# Reading an antibody interface on glutathione S-transferase

The target is glutathione S-transferase from Trichomonascus ciferrii: MSPVNKLKLYYLPLSNSLFIRIVLEQGGFENVEYSKLTQKEDGTIYLEDGSKYTDVNPKGWIPTLVINDKDVLTEAVVVAQYLVSLRPEKYFFPQEGLAKYKAMALLNFLTTEIQKGIMVAKKPFADEKVKNWVADDIAKRYQYLEDILSSQDFLLGDQFSIADAYAYNTTRWIGLCGLDINRFPNMVNWQKRIEKLDFVQRAIKNEGLEPIY

The starting binder is an antibody Fv: VH: DVQLQESGPSLVKPSQTLSLTCSVTGDSKPVDILSWIRKFPGNRLEYMGYVSYFGFTNYNPSLKSRISITRDTSKNQYYLDLNSVTTEDTATYYCANMSKGYWGQGTLVTVSA VL: DIVLTQSPATLSVTPGNSVSLSCRASQSADSMVHWYQQKSHESPRLLIKFESDRLSGIPSRFSGSGSGTDFTLSINSVETEDFGMYFCQQRLQPPRTFGGGTKLEIK

Computed backbone of the complex, before any changes:
């Protein structure tokens, strides 16, 4: 495998790219270029040079990682696991056996049950009926996370992992579907816990965002 | 209140397997994260490993070839097996939920011929 | 591995005075350092989580501070029940590691 000398992250504030920025900051990757995307009112996403984002990632979803100015890697949870593989000593994430697949199952759950569900509430057509349906569905998924956090400080155990980075990003947006995060006190304490991490604070600041707390 | 208690032999011969049980009682949950920690003579603490809420294990790499942590959720019990022990494994062994700060009382295990 | 070095190894104090116990990490542990007290013949007792979060039931005279590589446990107006061993622990990077401890004893 060729050495990795340069990484580029295409990012959009208020998107899934914050997850990968947190992962990059935790790993201490030094040669990372961050390229800011712009989304127009019609939903089209553009690079800084004015070309279309779909020229880089035809699927159109954020984020996209470019490796050594050549290879393009997409799908947030895959990108995160790839970064873990480059500096595994920096991360708590199971690398072998059934534990690896149980951890991957949680990442998949965050994608399909929470991330995609919350994104429906962001759609221009999402009226109160749609938002209420999303709120009911997401509340059940949040209760699952709440139960985990009643037993352990982080989603995979008592150490921060990329599952926490992903969930932190997606849970910033619970208010879009009308849910009050305070219904889930362990999640509130967990969000505060995540925001105490210096690499998380740097990622939020560099994305141009504010902390929740 | 949740209570943790370690049980098992206090003396183990070199090359044998050290086997301990952690029993959870009180206002217990059916599933919990549980760690094993040991304290050597001279007051040095070492994290050994845990079994998570999901039932997967995480082990200290220094012990990875010798350690096994398992659980029986029906009995609310957790188990430590440490293979091929030497006198250097003489320590007080604790089970704990390190997130919540619950610790067992500890059990001294001496490894000697 | 992140190595935690606690200093001093022994700290003698007259009850009523304040002390600070040092924990230095070989590389950044961010805010993921925890503090335990262990009195003679007792199990470790978690005092502070995540550098500064005091657990419920821990007296307010205990406080934690620091970040990155330098962490401090402070005890304002030490009481006689505070004497014993104090350990720091990091949970940022595997494996989790403990410091060698500081013995707090009566002067």
């Amino acid at each position: 495998m060729s050495p990795v000398n340069k990484l580029k992250l295409y990012y959009l504030p208020l998107s899934n790219s914050l997850f990968i920025r947190i992962v990059l900051e935790q790993g201490g990757f030094e040669n990372v270029e961050y390229s800011k995307l712009t989304q127009k009112e019609d939903g089209t996403i553009y690079l800084e040079d004015g070309s279309k984002y779909t020229d880089v990632n035809p699927k159109g979803w954020i984020p996209t990682l470019v490796i050594n100015d050549k290879d393009v890697l997409t799908e947030a949870v895959v990108v995160a696991q790839y970064l873990v593989s480059l500096r595994p000593e920096k991360y708590f994430f199971p690398q072998e056996g059934l534990a690896k697949y149980k951890a991957m199952a949680l990442l998949n759950f965050l994608t399909t049950e929470i991330q995609k569900g919350i994104m429906v509430a962001k759609k221009p057509f999402a009226d109160e009926k749609v938002k209420n349906w999303v709120a009911d569905d997401i509340a059940k998924r949040y209760q699952y996370l709440e139960d985990i956090l009643s037993s352990q400080d982080f989603l995979l155990g008592d150490q921060f992992s990329i599952a926490d980075a992903y969930a932190y990003n997606t849970t910033r947006w619970i208010g879009l579907c009308g849910l009050d995060i305070n219904r889930f006190p362990n999640m509130v304490n967990w969000q505060k816990r995540i925001e105490k991490l210096d690499f998380v604070q740097r990622a939020i600041k560099n994305e141009g965002l504010e902390p929740i707390y | 209140d949740v209570q943790l208690q370690e049980s098992g032999p206090s003396l183990v011969k070199p090359s044998q397997t050290l086997s301990l049980t952690c029993s959870v009682t009180g206002d217990s949950k059916p599933v919990d994260i549980l760690s094993w920690i040991r304290k050597f003579p001279g007051n040095r603490l070492e994290y050994m490993g845990y079994v998570s809420y999901f039932g997967f294990t995480n082990y200290n790499p220094s012990l990875k070839s010798r350690i096994s942590i398992t659980r029986d959720t029906s009995k609310n019990q957790y188990y430590l097996d440490l293979n091929s022990v030497t006198t250097e494994d003489t320590a007080t062994y604790y089970c704990a939920n390190m997130s919540k700060g619950y610790w067992g009382q500890g059990t001294l295990v001496t490894v000697s011929a | 591995d992140i190595v935690l070095t606690q200093s001093p190894a022994t700290l003698s104090v007259t009850p009523g005075n304040s002390v600070s116990l040092s924990c230095r990490a070989s590389q950044s542990a961010d805010s993921m350092v925890h503090w335990y007290q262990q009195k003679s013949h007792e199990s470790p007792r978690l005092l502070i989580k995540f550098e500064s979060d005091r657990l419920s039931g821990i007296p307010s005279r205990f406080s934690g501070s620091g970040s990155g590589t330098d962490f401090t446990l402070s005890i304002n107006s030490v009481e006689t029940e505070d004497f014993g061993m104090y350990f720091c622990q990091q949970r940022l990077q595997p494996p989790r590691t403990f410091g060698g401890g500081t013995k707090l004893e009566i002067k």

Binder residues are labelled HC (heavy chain) or LC (light chain), unlabelled residues belong to the target, and numbering is sequential along each chain. All structures and binding effects here are computed, not measured.

HC CDR2 lies against target helices bearing Ala99, Lys102 and Ile148. Both CDR3 loops meet the stretch from Ser150 to Gln159, which includes acidic Asp153 and Asp158. LC CDR3 also reaches Lys90 to Phe92, while LC CDR1 and CDR2 cover Arg193 to Phe199. Each candidate is built on and compared with the running best, initially the starting design.

## 1. HC Phe54 to Tyr

Predicted binding is weaker. Tyrosine keeps the backbone hydrogen bond to Lys102 and the packing on Ile148, and also touches Leu106 and Leu156. The contacts show no loss, but the added hydroxyl may sit poorly among these nonpolar side chains.

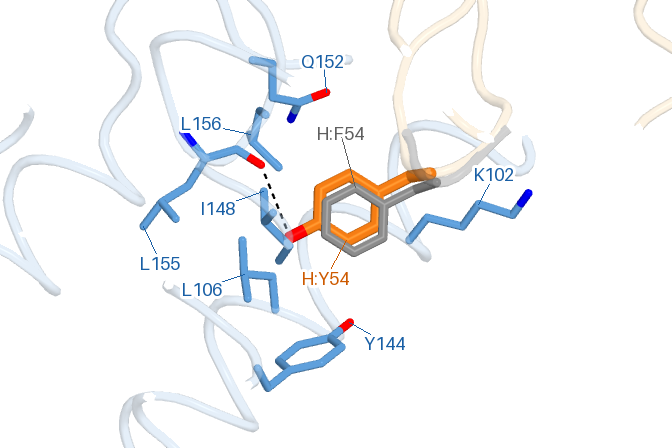
HC Phe54 to Tyr near Lys102, Leu106 and Ile148, with the old side chain gray, the new one orange and target residues blue. Each close-up shows one of several predicted models, with close polar atoms joined by dashes; some don't hold up in repeat predictions, and the text doesn't count them.

## 2. HC Asp32 to Ser and HC Phe54 to Tyr

This pair is predicted to be very harmful. HC Ser32 hydrogen-bonds to the Ser151 backbone, which the aspartate only grazed. HC Tyr54 now bonds to Tyr144 instead of Lys102, and HC Tyr53 loses its packing on Ser151. Since the tyrosine alone costs less, the serine appears to add harm in this combination, despite its new bond.

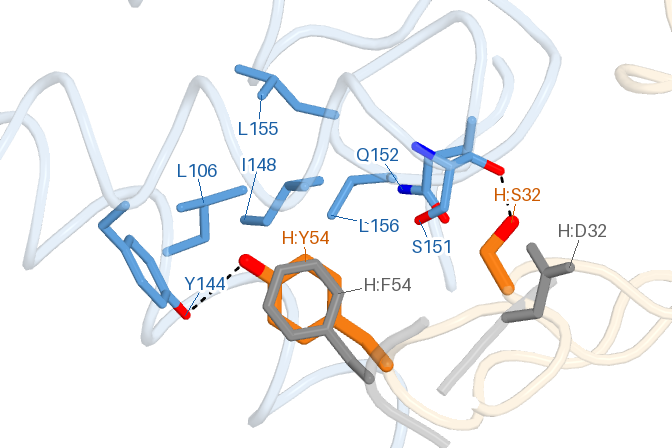
HC Asp32 to Ser and HC Phe54 to Tyr near Tyr144, Ile148 and Ser151.

## 3. LC Asp30 to Glu

The substitution is predicted to be harmless, with no clear gain. Glutamate still rests on Leu197 to Phe199 and bonds to the Asp198 backbone, though no longer to that of Phe199. Its negative charge remains beside Asp198, so the chemistry changes little.

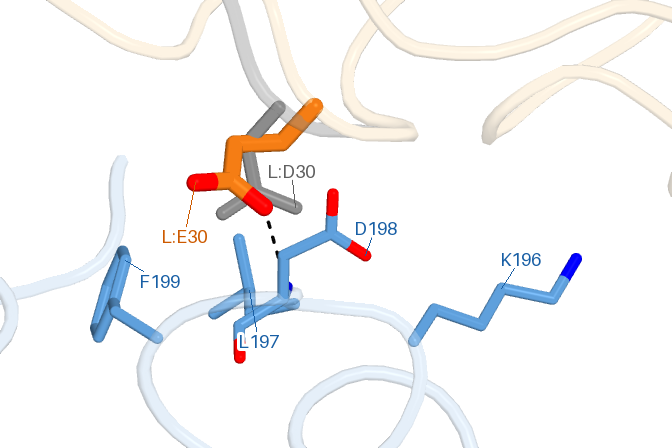
LC Asp30 to Glu beside Leu197, Asp198 and Phe199.

## 4. HC Gly55 to His and HC Phe56 to Glu

The modelled interaction gets much weaker, and the binder cannot be placed reliably. HC Phe56 had covered Pro94, Ala99, Lys102 and Leu156, a largely nonpolar surface likely to disfavor a carboxylate. Histidine may also crowd the turn where glycine skimmed Lys102. Either could be responsible.

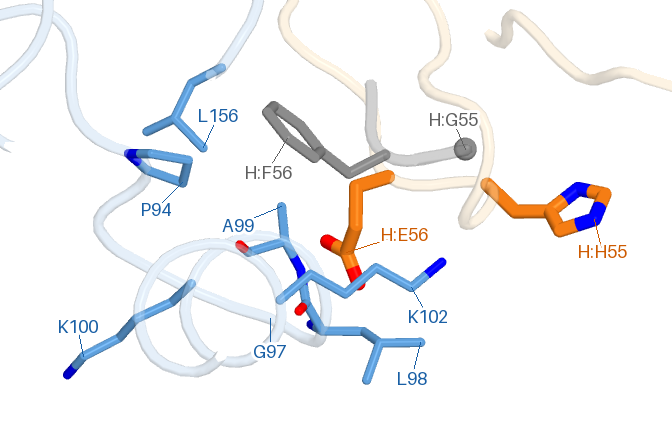
HC Gly55 to His and HC Phe56 to Glu, laid onto the earlier pose near Pro94, Ala99 and Lys102.

## 5. HC Tyr53 to Gln

This change is expected to hurt badly. Glutamine hydrogen-bonds to Gln152 but gives up the ring's packing on Ile148 and Ser151. Nearby, the bonds from HC Lys29 to Ser150 and HC Phe54 to Lys102 disappear, suggesting that the ring helps seat the surrounding loops.

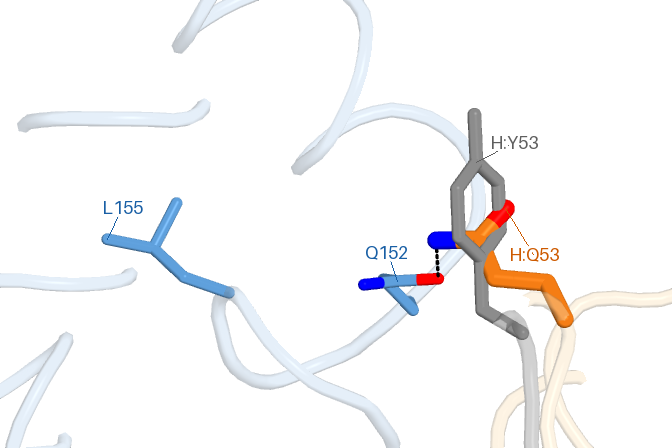
HC Tyr53 to Gln near Gln152 and Leu155, with the old binder laid onto the new pose.

## 6. LC Gln93 to Leu

Predicted binding is stronger. Glutamine lay against Lys90, whereas leucine contacts both Lys90 and Tyr91. A nonpolar side chain plausibly suits the lysine's hydrocarbon stem and the neighboring aromatic residue, even though HC Asn58 and HC Ser99 lose some contacts. This candidate becomes the running best.

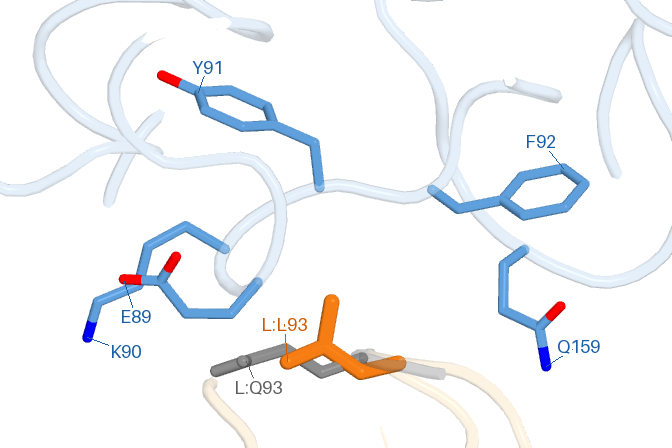
LC Gln93 to Leu beside Lys90 and Tyr91.

## 7. LC Pro94 to Ser

Serine is predicted to diminish binding. Proline sits against Phe92 and Gln159, while the smaller, polar serine hardly reaches either. The loss of that packing probably accounts for the cost.

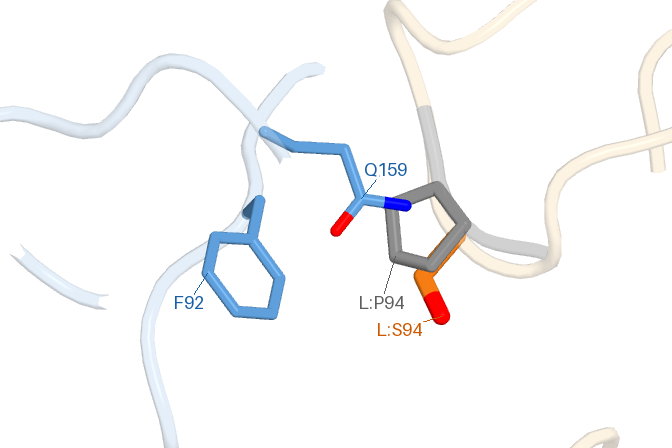
LC Pro94 to Ser near Phe92 and Gln159.

## 8. LC Phe50 to Met and LC Asp53 to Lys

Predicted binding is far weaker, with no dependable pose. The substitutions remove a ring resting on Arg193 and replace the salt-bridge partner of Lys196 with another positive charge. Repulsion is a likely contributor, but the two effects cannot be separated.

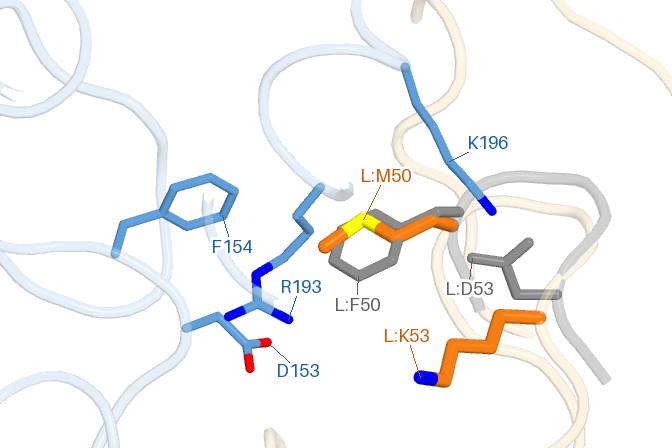
LC Phe50 to Met and LC Asp53 to Lys near Arg193 and Lys196.

## 9. HC Asp32 to Leu

The modelled interaction stays about as strong. Like aspartate, leucine only brushes Ser151, so its nonpolar surface finds little to cover. The running best is unchanged.

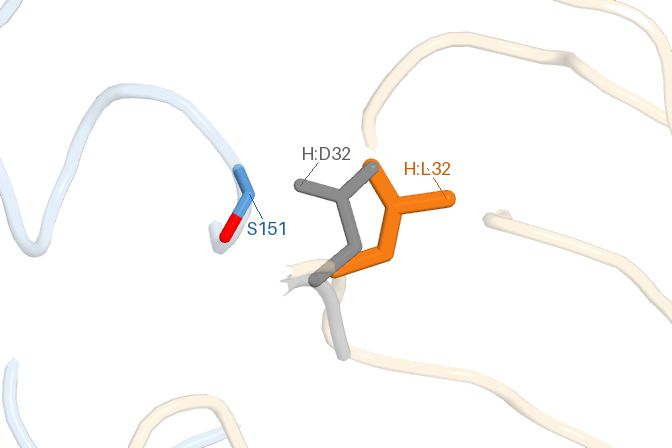
HC Asp32 to Leu near Ser151.

## 10. HC Tyr53 to Leu and HC Phe56 to Arg

Together these are predicted to diminish binding sharply, leaving the pose uncertain. The tyrosine ring had lain on Ile148, Ser151 and Gln152, and the phenylalanine on Pro94, Ala99 and Leu156. Leucine may cover too little, and arginine brings charge to a nonpolar patch near Lys102. Their separate costs are unknown.

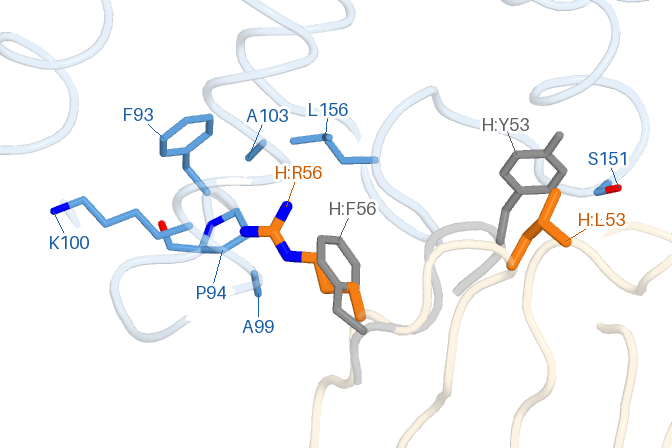
HC Tyr53 to Leu and HC Phe56 to Arg, laid onto the earlier pose near Pro94, Ala99 and Ser151.

## 11. HC Tyr53 to Ala

Alanine is predicted to be harmful. It makes no lasting contact where tyrosine spanned Ile148, Ser151 and Gln152, again pointing to the ring's value. Glutamine cost more against its own parent, perhaps because a polar group fits here even less well than a gap.

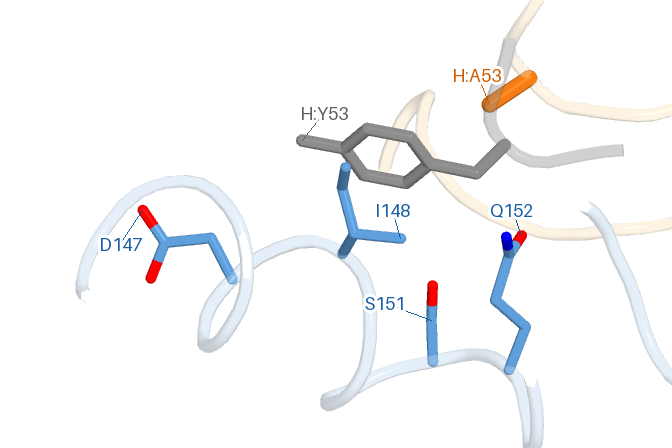
HC Tyr53 to Ala near Ile148, Ser151 and Gln152.

## 12. LC Asp30 to Asn and LC Arg91 to Glu

Here the modelled interaction gets far weaker. LC Asn30 removes the like charge beside Asp198 but loses touch with Phe199. LC Arg91 had formed salt bridges with Asp153 and Asp158, and glutamate now confronts both with negative charge. That reversal is the likelier cause, though it is not tested alone.

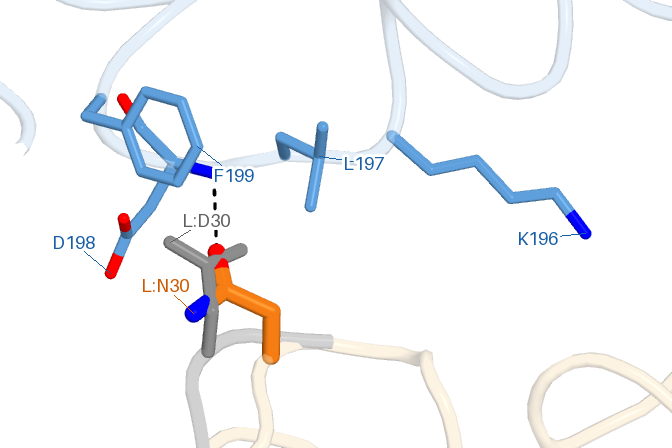
LC Asp30 to Asn beside Leu197, Asp198 and Phe199.

## 13. HC Phe54 to Ile and LC Arg96 to Ala

Predicted binding is essentially unchanged. HC Ile54 leaves Ile148 and drops the backbone bond to Lys102, packing instead against Lys102 and Ala103. LC Ala96 gives up the salt bridge to Asp158. Either both changes matter little or one offsets the other, and neither is kept.

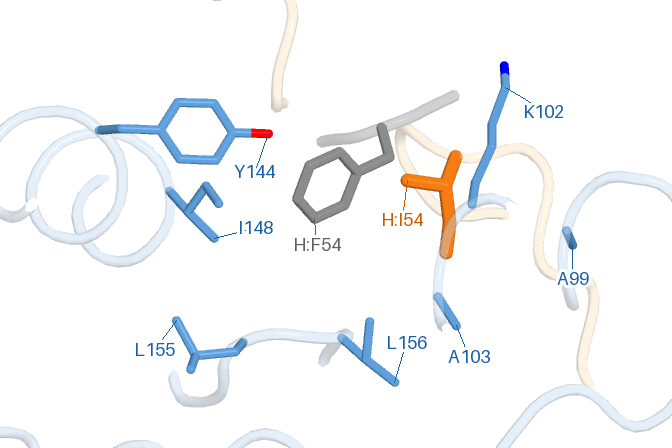
HC Phe54 to Ile near Lys102, Ala103 and Ile148.

## 14. HC Tyr50 to Arg

This substitution is expected to hurt severely, and no convincing pose emerges. Tyrosine had rested on Asp158 and hydrogen-bonded to its backbone. Although arginine complements that residue's charge, it may lack the right shape or crowd LC Arg91 and LC Arg96, which already engage it.

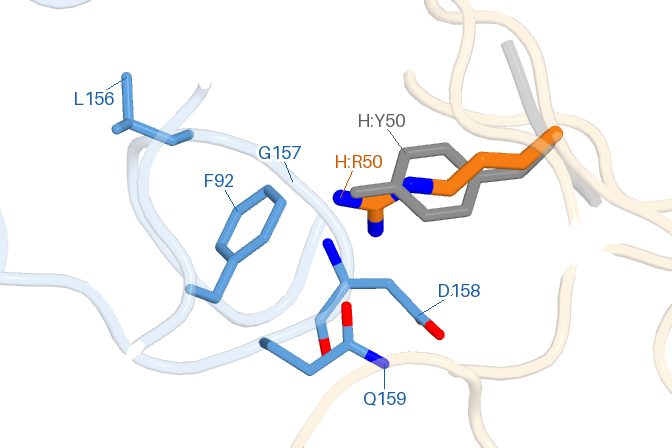
HC Tyr50 to Arg, laid onto the earlier pose near Phe92, Gly157 and Asp158.

## 15. HC Phe54 to Leu and HC Phe56 to Ile

The pair is predicted to boost binding. HC Leu54 keeps Ile148 and adds Leu106, while HC Ile56 trades Pro94 and Leu156 for Lys102 and Ala103, retaining Ala99. The backbone bond to Lys102 passes from HC position 54 to HC Gly55. Branched aliphatic side chains seem to fit this helical surface better than rings, although neither can take sole credit. Both enter the running best.

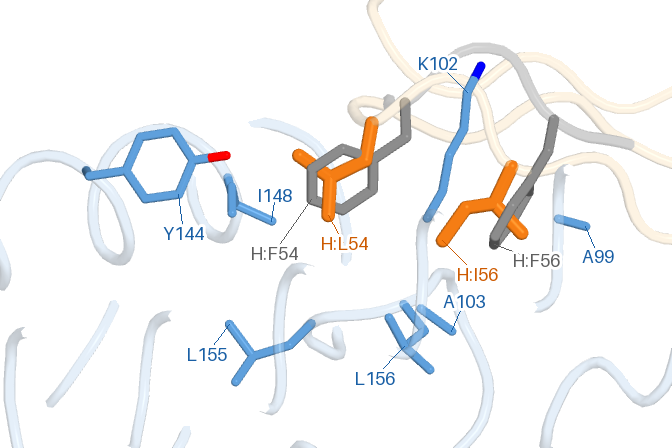
HC Phe54 to Leu and HC Phe56 to Ile near Ala99, Lys102, Ala103 and Ile148.

## 16. HC Lys100 to Leu and LC Pro94 to Thr

With these changes, predicted binding is weaker. HC Leu100 still touches Ser151 but loses the lysine's hydrogen bond to the Ser150 backbone. LC Thr94 exchanges packing on Phe92 for a hydrogen bond to Gln159. This candidate alone cannot show which loss matters.

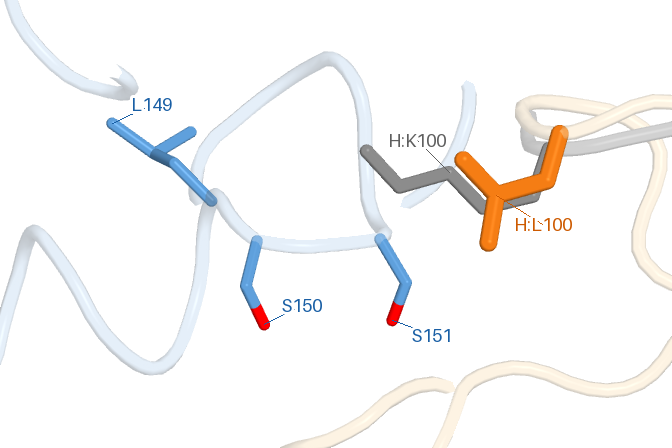
HC Lys100 to Leu beside Ser150 and Ser151.

## 17. LC Pro94 to Thr

Alone, threonine is predicted to be harmless but no improvement, so proline stays. Its bond to Gln159 may repay the lost Phe92 packing, something serine did not manage. This points to HC Lys100 to Leu as the main liability in the preceding pair.

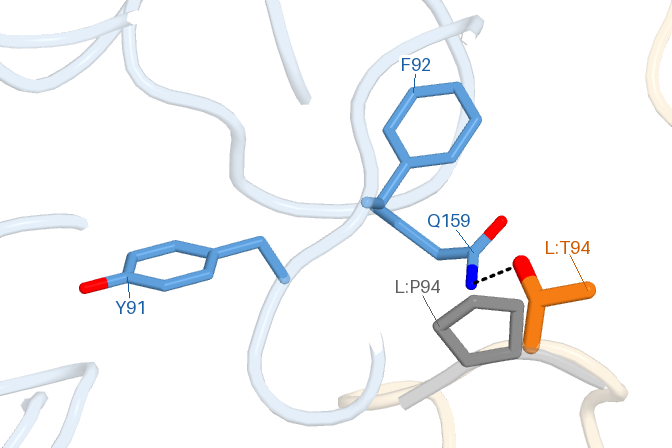
LC Pro94 to Thr near Phe92 and Gln159.

## The resulting design

Candidate 15 is the overall best, carrying LC Gln93 to Leu, HC Phe54 to Leu and HC Phe56 to Ile. Its interface is modelled with confidence, and its predicted binding is much stronger than the starting design's.

Its sequence is: VH: DVQLQESGPSLVKPSQTLSLTCSVTGDSKPVDILSWIRKFPGNRLEYMGYVSYLGITNYNPSLKSRISITRDTSKNQYYLDLNSVTTEDTATYYCANMSKGYWGQGTLVTVSA VL: DIVLTQSPATLSVTPGNSVSLSCRASQSADSMVHWYQQKSHESPRLLIKFESDRLSGIPSRFSGSGSGTDFTLSINSVETEDFGMYFCQQRLLPPRTFGGGTKLEIK

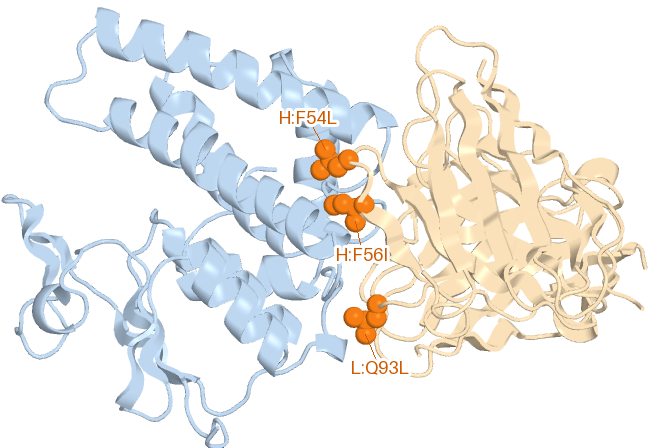
The final complex, with the target pale blue, the binder pale orange and side chains that differ from the start as orange spheres.

## What this target wants

The predictions favor nonpolar packing around a polar center. Leucine and isoleucine together at HC positions 54 and 56 suit the surface formed by Ala99, Ala103, Leu106 and Ile148, and LC Leu93 suits Lys90. Tyrosine is preferred at HC positions 50 and 53, the former by Gly157 and Asp158 and the latter over Ile148.

They also favor keeping HC Lys100 at the Ser150 backbone and proline or threonine at LC position 94. Paired substitutions suggest, less firmly, keeping LC Arg91 against Asp153, LC Asp53 against Lys196 and LC Phe50 on Arg193. LC position 30 accepts either acidic residue, and HC position 32 tolerates leucine.

The predictions argue against reversing charges in salt bridges, putting polar or charged groups at HC positions 54 and 56, and removing those tyrosine rings. A new hydrogen bond or a complementary charge does not by itself ensure stronger predicted binding.